Nanobody replacements against a formamidopyrimidine-DNA glycosylase domain

The target is a formamidopyrimidine-DNA glycosylase catalytic domain-containing protein from Actinomycetes.

Target sequence: MAELQSTREILSILERTVGESIQQVQILGINSLKSVSPSPQDLAGSTITNVTASARVVRIDLDRFFATIDLQRTGRLIWRETAEPAQIGHSSLPTVRVLLGSGSAVDFAEPAKTKRISVVLGVS

Starting nanobody, numbered sequentially along its chain: QVQLVESGGGLVQAEGSLRLSCLVSGDGFSSNSMGWYRQAPGKQREFVARILADGTTNYADSVRGRFTISKDNSKKTLYLQMGSLQPEDTAVYYCRLFTLEDYWGQGTQVTVSS

Here is the predicted structure of the unmutated complex.
Amino acid sequence: MAELQSTREILSILERTVGESIQQVQILGINSLKSVSPSPQDLAGSTITNVTASARVVRIDLDRFFATIDLQRTGRLIWRETAEPAQIGHSSLPTVRVLLGSGSAVDFAEPAKTKRISVVLGVS
Amino acid sequence: QVQLVESGGGLVQAEGSLRLSCLVSGDGFSSNSMGWYRQAPGKQREFVARILADGTTNYADSVRGRFTISKDNSKKTLYLQMGSLQPEDTAVYYCRLFTLEDYWGQGTQVTVSS
């Protein structure tokens, strides 16, 4: 069994995002988004001000919004220094991509076709 | 066990400068990212600057170009050099060590008079 990312490793990736603006939040897993409002589009232009991680759950705080992302059993974070466009139909698509104004991204990926990562967006 | 102690705050005139220090006791200084946050009365705590373990920095837009975050691993001390200070920079400034336990200092007051 491949070793899971530790919570410390997860946090170290998220720390890179602090101070960055969100260009786009892409939720590519069909059932991944568990909240209704705000929409992922509403987060564009917000600055990431704080990140935390506890066990397998991460929280990203923005100016007026937050995102809580549960990695479940097999989700992992991948830092993309220069994000290539996500293409529908590719087997390597992330479940969630947080694209930053710098052109970098954080991908939330899982190996199975059935995506279990869950996302809750809210107003702070 | 980690403790963070800020110092260097005070009263300064507009356009002045201050340097804040954050002394870290315990493990984790060189291997974790650190940051500065501030809270003005009646406002939420806001991000000021952060430095990654590898030394890469980032800043809030409101302070970019005026403030510099740095660290001295041998002294286990995080710094915030604040220049061109304005009254809106008046706040309690907190240092933070990015760990799973989310360590914060007690804060140091910066007051900028016009």

All structures and outcomes here are computational predictions, not measurements.

How does S33T/T99S rate as a change to the starting nanobody? Beneficial, the prediction says. In the binder's CDR1, Thr33 keeps the hydrogen bond and close contact that Ser33 makes with the target's Glu15. In CDR3, position 99 only grazes the target's Leu11 either way. Threonine's extra methyl group may improve the fit, but the contacts show no clear cause and the two replacements cannot be separated. This variant becomes the reference, the best design so far, from which the next is made.

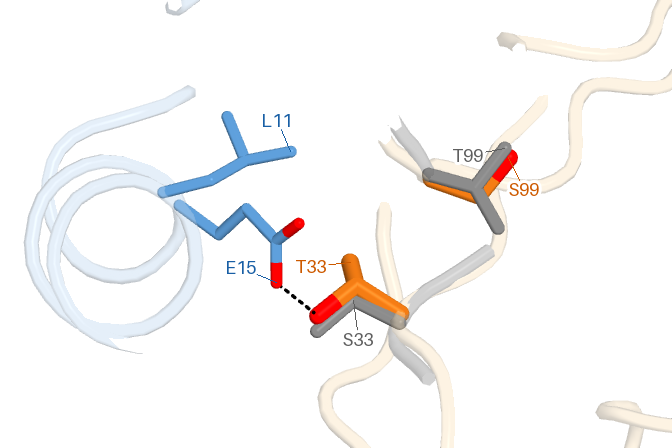
S33T/T99S near the target's Leu11 and Glu15, with old side chains in gray, new ones in orange and target residues in blue. Only one of the repeated predictions is pictured each time, with dashes for its possible hydrogen bonds; the description keeps to bonds found in a majority of the models.

Would F98L/L100I be worth keeping? No, predicted binding declines sharply, and the variant cannot be placed reliably on the target. In the reference, CDR3 rests Phe98 against the target's Glu15 and Leu100 against its Thr7. Both replacements stay hydrophobic, but one removes a flat ring and the other moves a branch closer to the backbone, so shape may matter here. The reference stands.

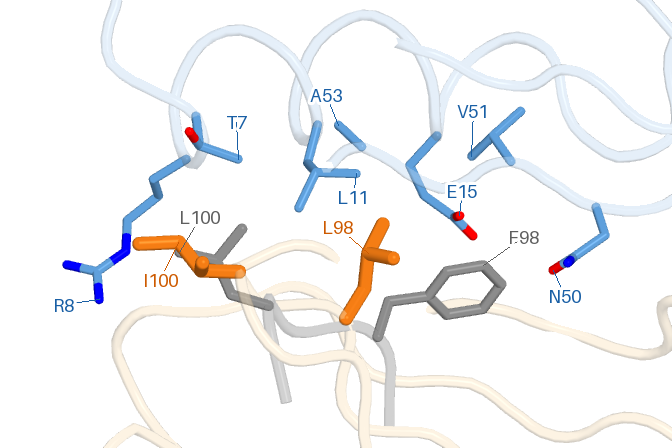
F98L/L100I with the target's Thr7, Arg8, Leu11 and Glu15.

Is the binder weaker or stronger with L52W/L100V? Much weaker, as modelled, with no dependable binding position. Leu52 in CDR2 normally lies against the target's Glu15 and Arg16, where tryptophan may be too bulky. Valine at 100 may be too short to reach the target's Thr7 as leucine does. Either could be responsible, and neither is kept.

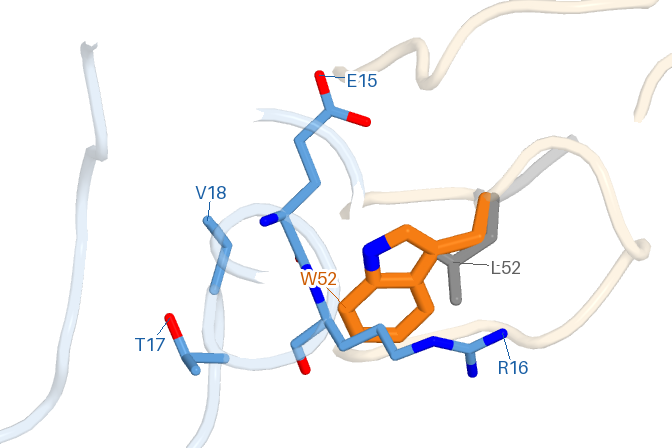
L52W, overlaid on the reference pose, near the target's Glu15, Arg16 and Val18.

What does F98K do to affinity for the target? It lowers the predicted affinity greatly, leaving no trustworthy complex. A positive lysine might seem a natural partner for the target's negative Glu15, which Phe98 touches. Yet a flexible, charged chain offers little of the ring's broad nonpolar face. Since this replacement comes alone, it suggests that the ring's packing is worth more than a possible charge pair. Phe98 stays.

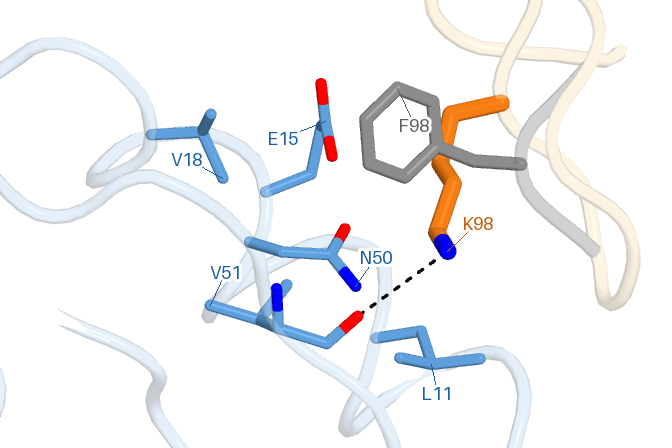
F98K among the target's Leu11, Glu15, Val18, Asn50 and Val51.

Does binding rise after D102S? No, it is predicted to fall steeply, and the binder's placement becomes uncertain. Asp102 in CDR3 has no consistent contact with the target, so the contacts do not explain this. The aspartate may help hold the loop in shape, and it is retained.

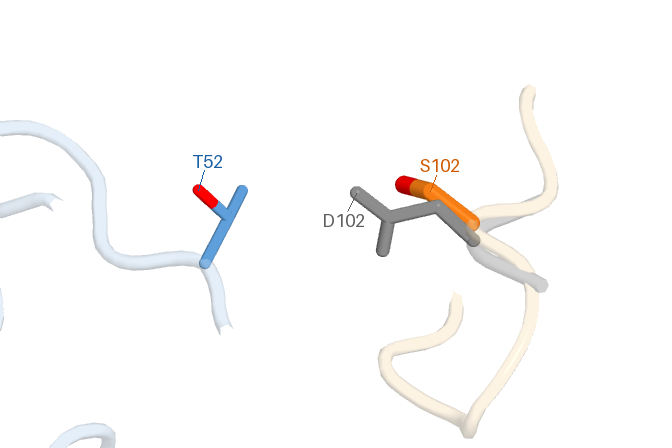
D102S, overlaid on the reference pose, near the target's Thr52.

Would N32R/L100I be a gain or a loss? A large predicted loss, with no well-defined complex. In the reference, Asn32 of CDR1 hydrogen-bonds to the target's Arg8, and an arginine there would bring two positive charges together. Isoleucine also reshapes the side chain that meets the target's Thr7. Both are plausible causes, and the variant is dropped.

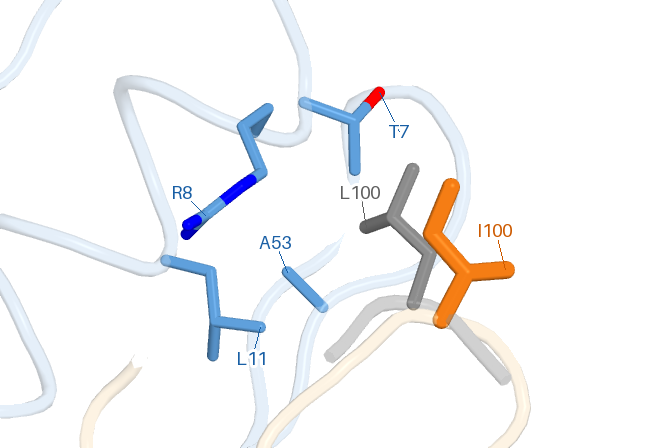
L100I, overlaid on the reference pose, near the target's Thr7, Arg8, Leu11 and Ala53.

How should R50Q/L52F be rated? Very harmful, going by the prediction, which finds no convincing way to seat it. Arg50 in CDR2 hydrogen-bonds to the target backbone at Glu15, Arg16 and Val18, and also leans on Val18. Shorter, neutral glutamine probably cannot reproduce that network, while phenylalanine may crowd the place Leu52 occupies beside the target's Glu15 and Arg16. The reference is unchanged.

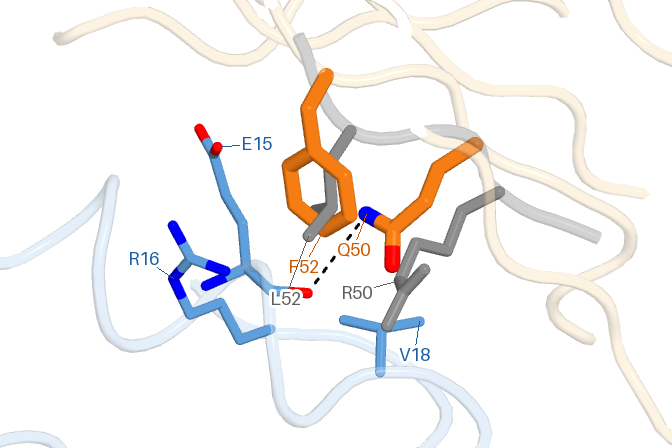
R50Q/L52F facing the target's Glu15, Arg16 and Val18.

If T33Y/Y59S were adopted, would it pay off? No, computed binding drops a long way, and no credible arrangement emerges. Tyrosine retains a hydroxyl but holds it much farther out than Thr33 does, which could spoil the hydrogen bond to the target's Glu15. Tyr59 in CDR2 only brushes the target's Gly19, though its ring might support the nanobody's own structure. Both replacements are discarded.

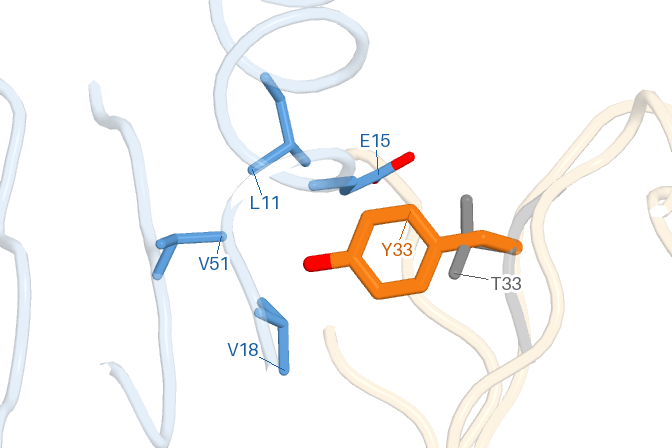
T33Y, overlaid on the reference pose, near the target's Leu11, Glu15, Val18 and Val51.

Does L52F/R96S leave the binder weaker or stronger? Far weaker in the prediction, and its position on the target is unresolved. Arg96 in CDR3 hydrogen-bonds to the target's Asn50, across a distance that serine is unlikely to span. Phenylalanine again enlarges the side chain next to the target's Glu15 and Arg16, but the pairing leaves its share unknown. The reference holds.

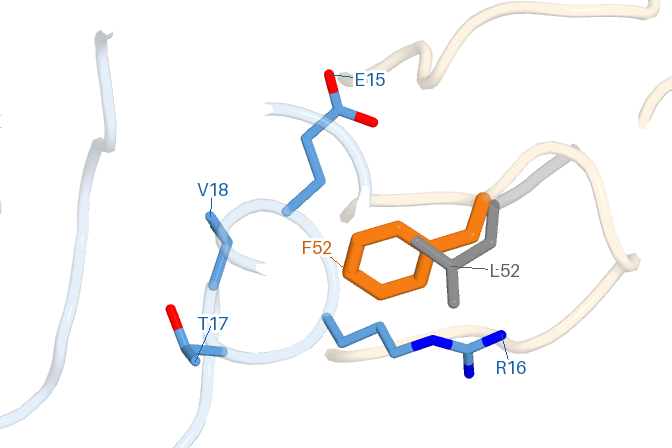
L52F, overlaid on the reference pose, beside the target's Glu15, Arg16, Thr17 and Val18.

What happens to affinity with D54W/L100M? It is expected to drop greatly, and no reliable complex forms in the model. In the reference, Asp54 of CDR2 makes a salt bridge with the target's Arg16, which uncharged tryptophan cannot do. Methionine stays nonpolar but gives up leucine's branched shape at the target's Thr7. The lost charge pair is a likely contributor, though it is not tested alone. Neither replacement carries forward.

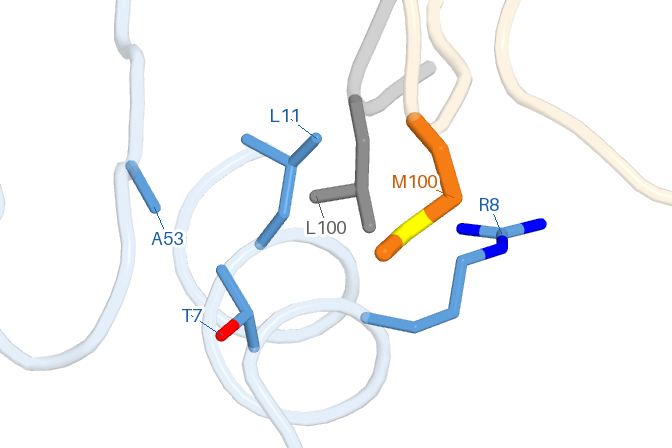
L100M, overlaid on the reference pose, near the target's Thr7, Arg8, Leu11 and Ala53.

Does R50N/L100Q make binding rise? No, predicted binding falls heavily, without a settled orientation. Asparagine is even shorter than glutamine and seems poorly suited to inherit Arg50's hydrogen bonds to the target backbone. Glutamine at 100 puts a polar amide where leucine meets the target's Thr7. The reference keeps both original residues.

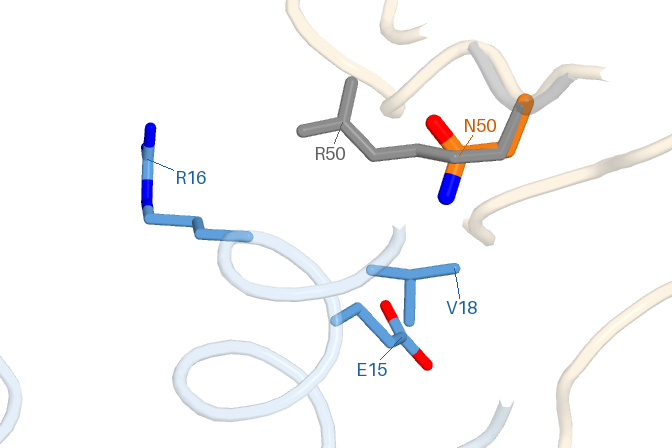
R50N, overlaid on the reference pose, opposite the target's Glu15, Arg16 and Val18.

Is T33H/N58Q a gain or a loss for binding? A large loss by computation, with the binding geometry left in doubt. Thr33 bonds to the target's Glu15, while Asn58 in CDR2 bonds to the backbone of the target's Val18 and sits against its Gly19. Histidine and glutamine can both form hydrogen bonds, but each is larger than the residue it replaces, so crowding is one possible reason. The variant is set aside.

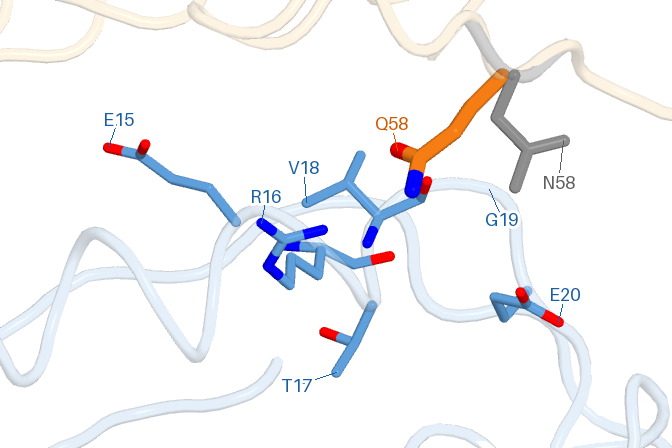
N58Q, overlaid on the reference pose, along the target's Glu15 to Glu20.

How does N32S/T56S rate as a modification? Beneficial, according to the model. Ser32 gives up Asn32's hydrogen bond to the target's Arg8 and makes no lasting contact, while position 56 in CDR2 has none before or after. Elsewhere, the binder's Phe98 gains contact with the target's Val18. The smaller side chains may let the binder settle differently, though neither can be credited alone. The bond to Arg8 appears dispensable, and this variant is the new reference.

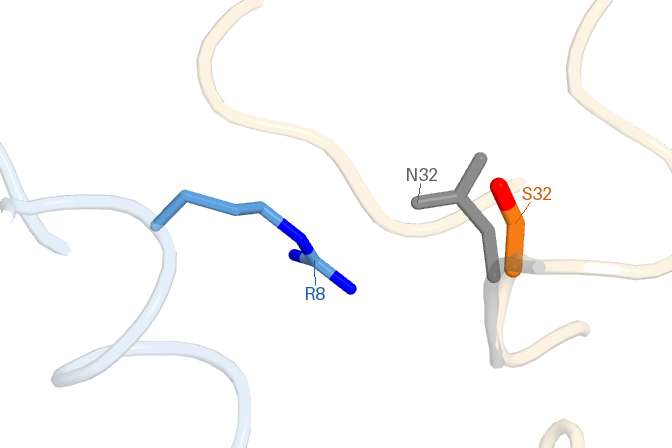
N32S near the target's Arg8.

Is S99N/L100G worth adopting? No, modelled binding declines severely, and the variant finds no secure position. Ser99 makes only a glancing contact with the target's Leu11, so the effect of asparagine is hard to judge. Glycine removes the whole side chain that Leu100 sets against the target's Thr7, and may also loosen CDR3. The reference remains as it is.

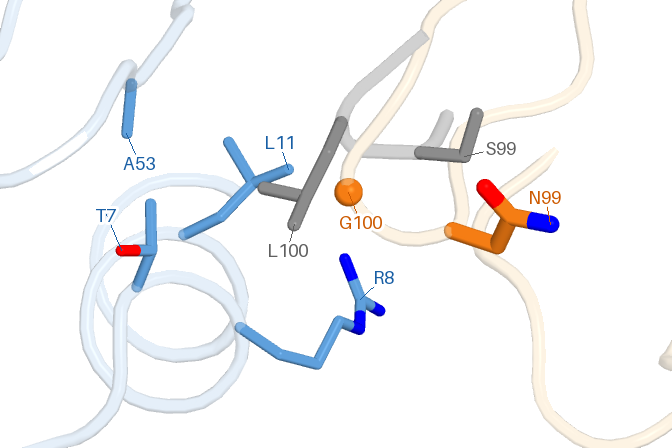
S99N/L100G with the target's Thr7, Arg8, Leu11 and Ala53.

Weaker or stronger: how does the binder fare with N58A? Stronger, as predicted. Alanine loses Asn58's hydrogen bond to the backbone of the target's Val18 but stays against its Gly19. Meanwhile, the binder's Arg50 gains a salt bridge with the target's Glu20. Trimming position 58 may make room for that charge pair, apparently a good trade for the lost bond. This single replacement joins the reference.

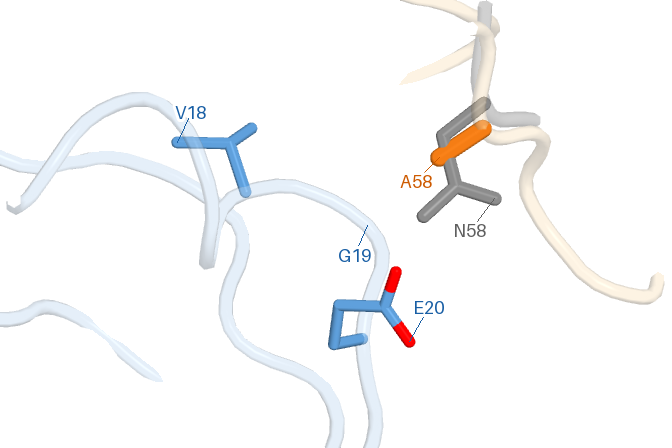
N58A beside the target's Val18, Gly19 and Glu20.

What does L52P/A58V do to affinity? It lowers the computed affinity greatly, and the binder adopts a different pose. Position 52 leaves the target's Glu15 and Arg16 for its Glu81, while position 58 moves from the target's Gly19 to its Ser102. Proline may distort CDR2, and branched valine may fit poorly where alanine sat. The new contacts evidently do not compensate, so the reference stays.

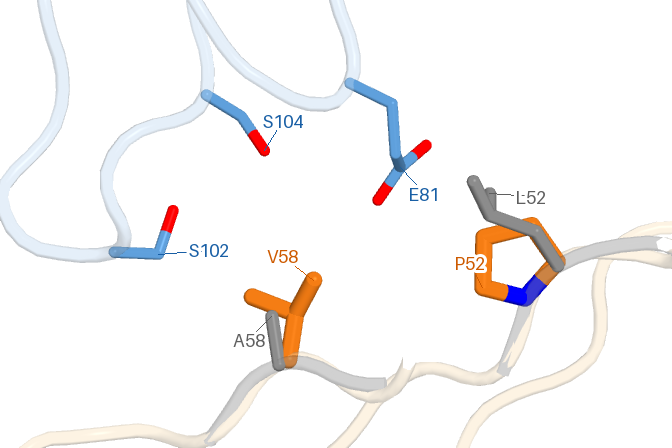
L52P/A58V near the target's Glu81, Ser102 and Ser104, with the reference overlaid on the variant's pose.

Does binding rise with R50Q/F98L? No, it is expected to fall a great deal, and no dependable pose is found. In this reference, Arg50 bonds to the target backbone at Arg16 and Val18 and pairs with its Glu20, while Phe98 covers the target's Glu15 and Val18. Losing the charge and the ring together probably weakens the hold on this shared patch from two sides. Both originals remain.

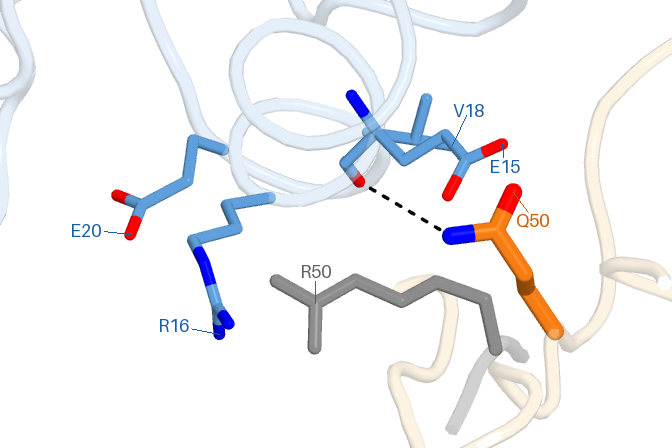
R50Q facing the target's Glu15, Arg16, Val18 and Glu20.

Would T33K/D54Q bring a gain or a loss? A large loss in predicted binding, with no believable docked structure. Lysine could in principle pair with the target's Glu15, but may be too long for the space Thr33 fills. Glutamine removes the negative charge with which Asp54 engages the target's Arg16. Their effects cannot be told apart, and neither is kept.

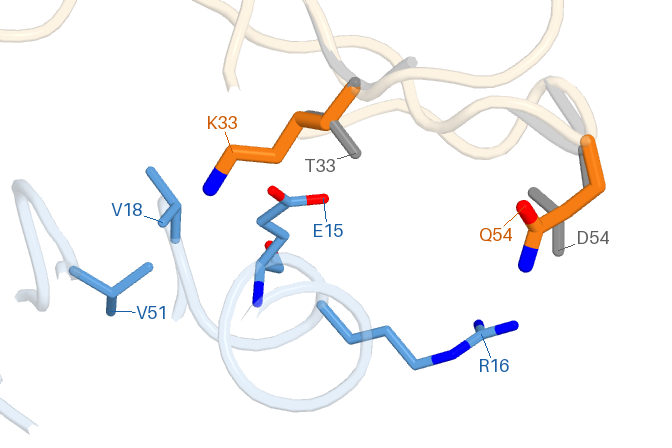
T33K/D54Q, overlaid on the reference pose, near the target's Glu15, Arg16, Val18 and Val51.

The best design overall carries N32S/S33T/T56S/N58A/T99S. It is predicted to bind far better than the starting nanobody, and its interface is modelled with confidence.

Final sequence: QVQLVESGGGLVQAEGSLRLSCLVSGDGFSSSTMGWYRQAPGKQREFVARILADGSTAYADSVRGRFTISKDNSKKTLYLQMGSLQPEDTAVYYCRLFSLEDYWGQGTQVTVSS

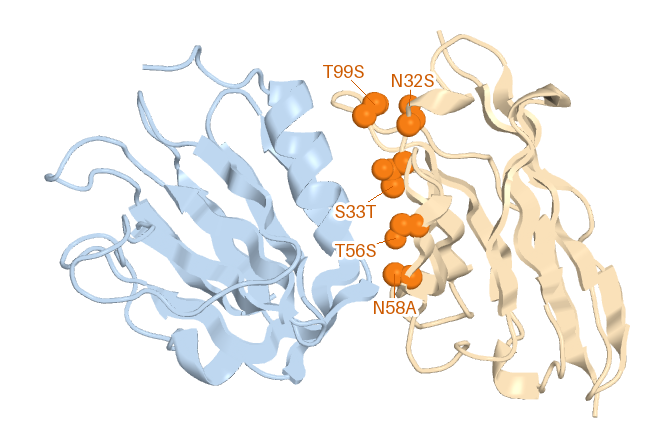
The whole final complex, with the target in pale blue, the binder in pale orange and side chains that differ from the start as orange spheres.

The predictions favor a binder centered on the target's stretch from Glu15 to Glu20. Arginine at binder position 50 supplies backbone hydrogen bonds and a salt bridge to Glu20, and aspartate at 54 pairs with Arg16. Around the target's Glu15, they favor a small hydroxyl-bearing residue at 33, leucine at 52 and phenylalanine at 98, whose ring also reaches Val18. Alanine at 58 suits the close approach to Gly19.

Around that center, the binder's Leu100 meets the target's Thr7, and its Arg96 bonds to the target's Asn50. Two framework residues, left unchanged throughout, complete the interface: Tyr37 bonds to the backbone of the target's Thr49, and Phe47 lies against its Val18, Gly19 and Thr49. Serines at binder positions 32, 56 and 99 accompany predicted gains without making firm contacts.

The predictions most directly discourage lysine at 98 and serine at 102, each very costly alone. With less certainty, because the replacements come in pairs, they argue against larger side chains at 33, 52 and 58, proline at 52, arginine at 32, removing the charge at 50, 54 or 96, and exchanging Leu100 even for a similar hydrophobic residue.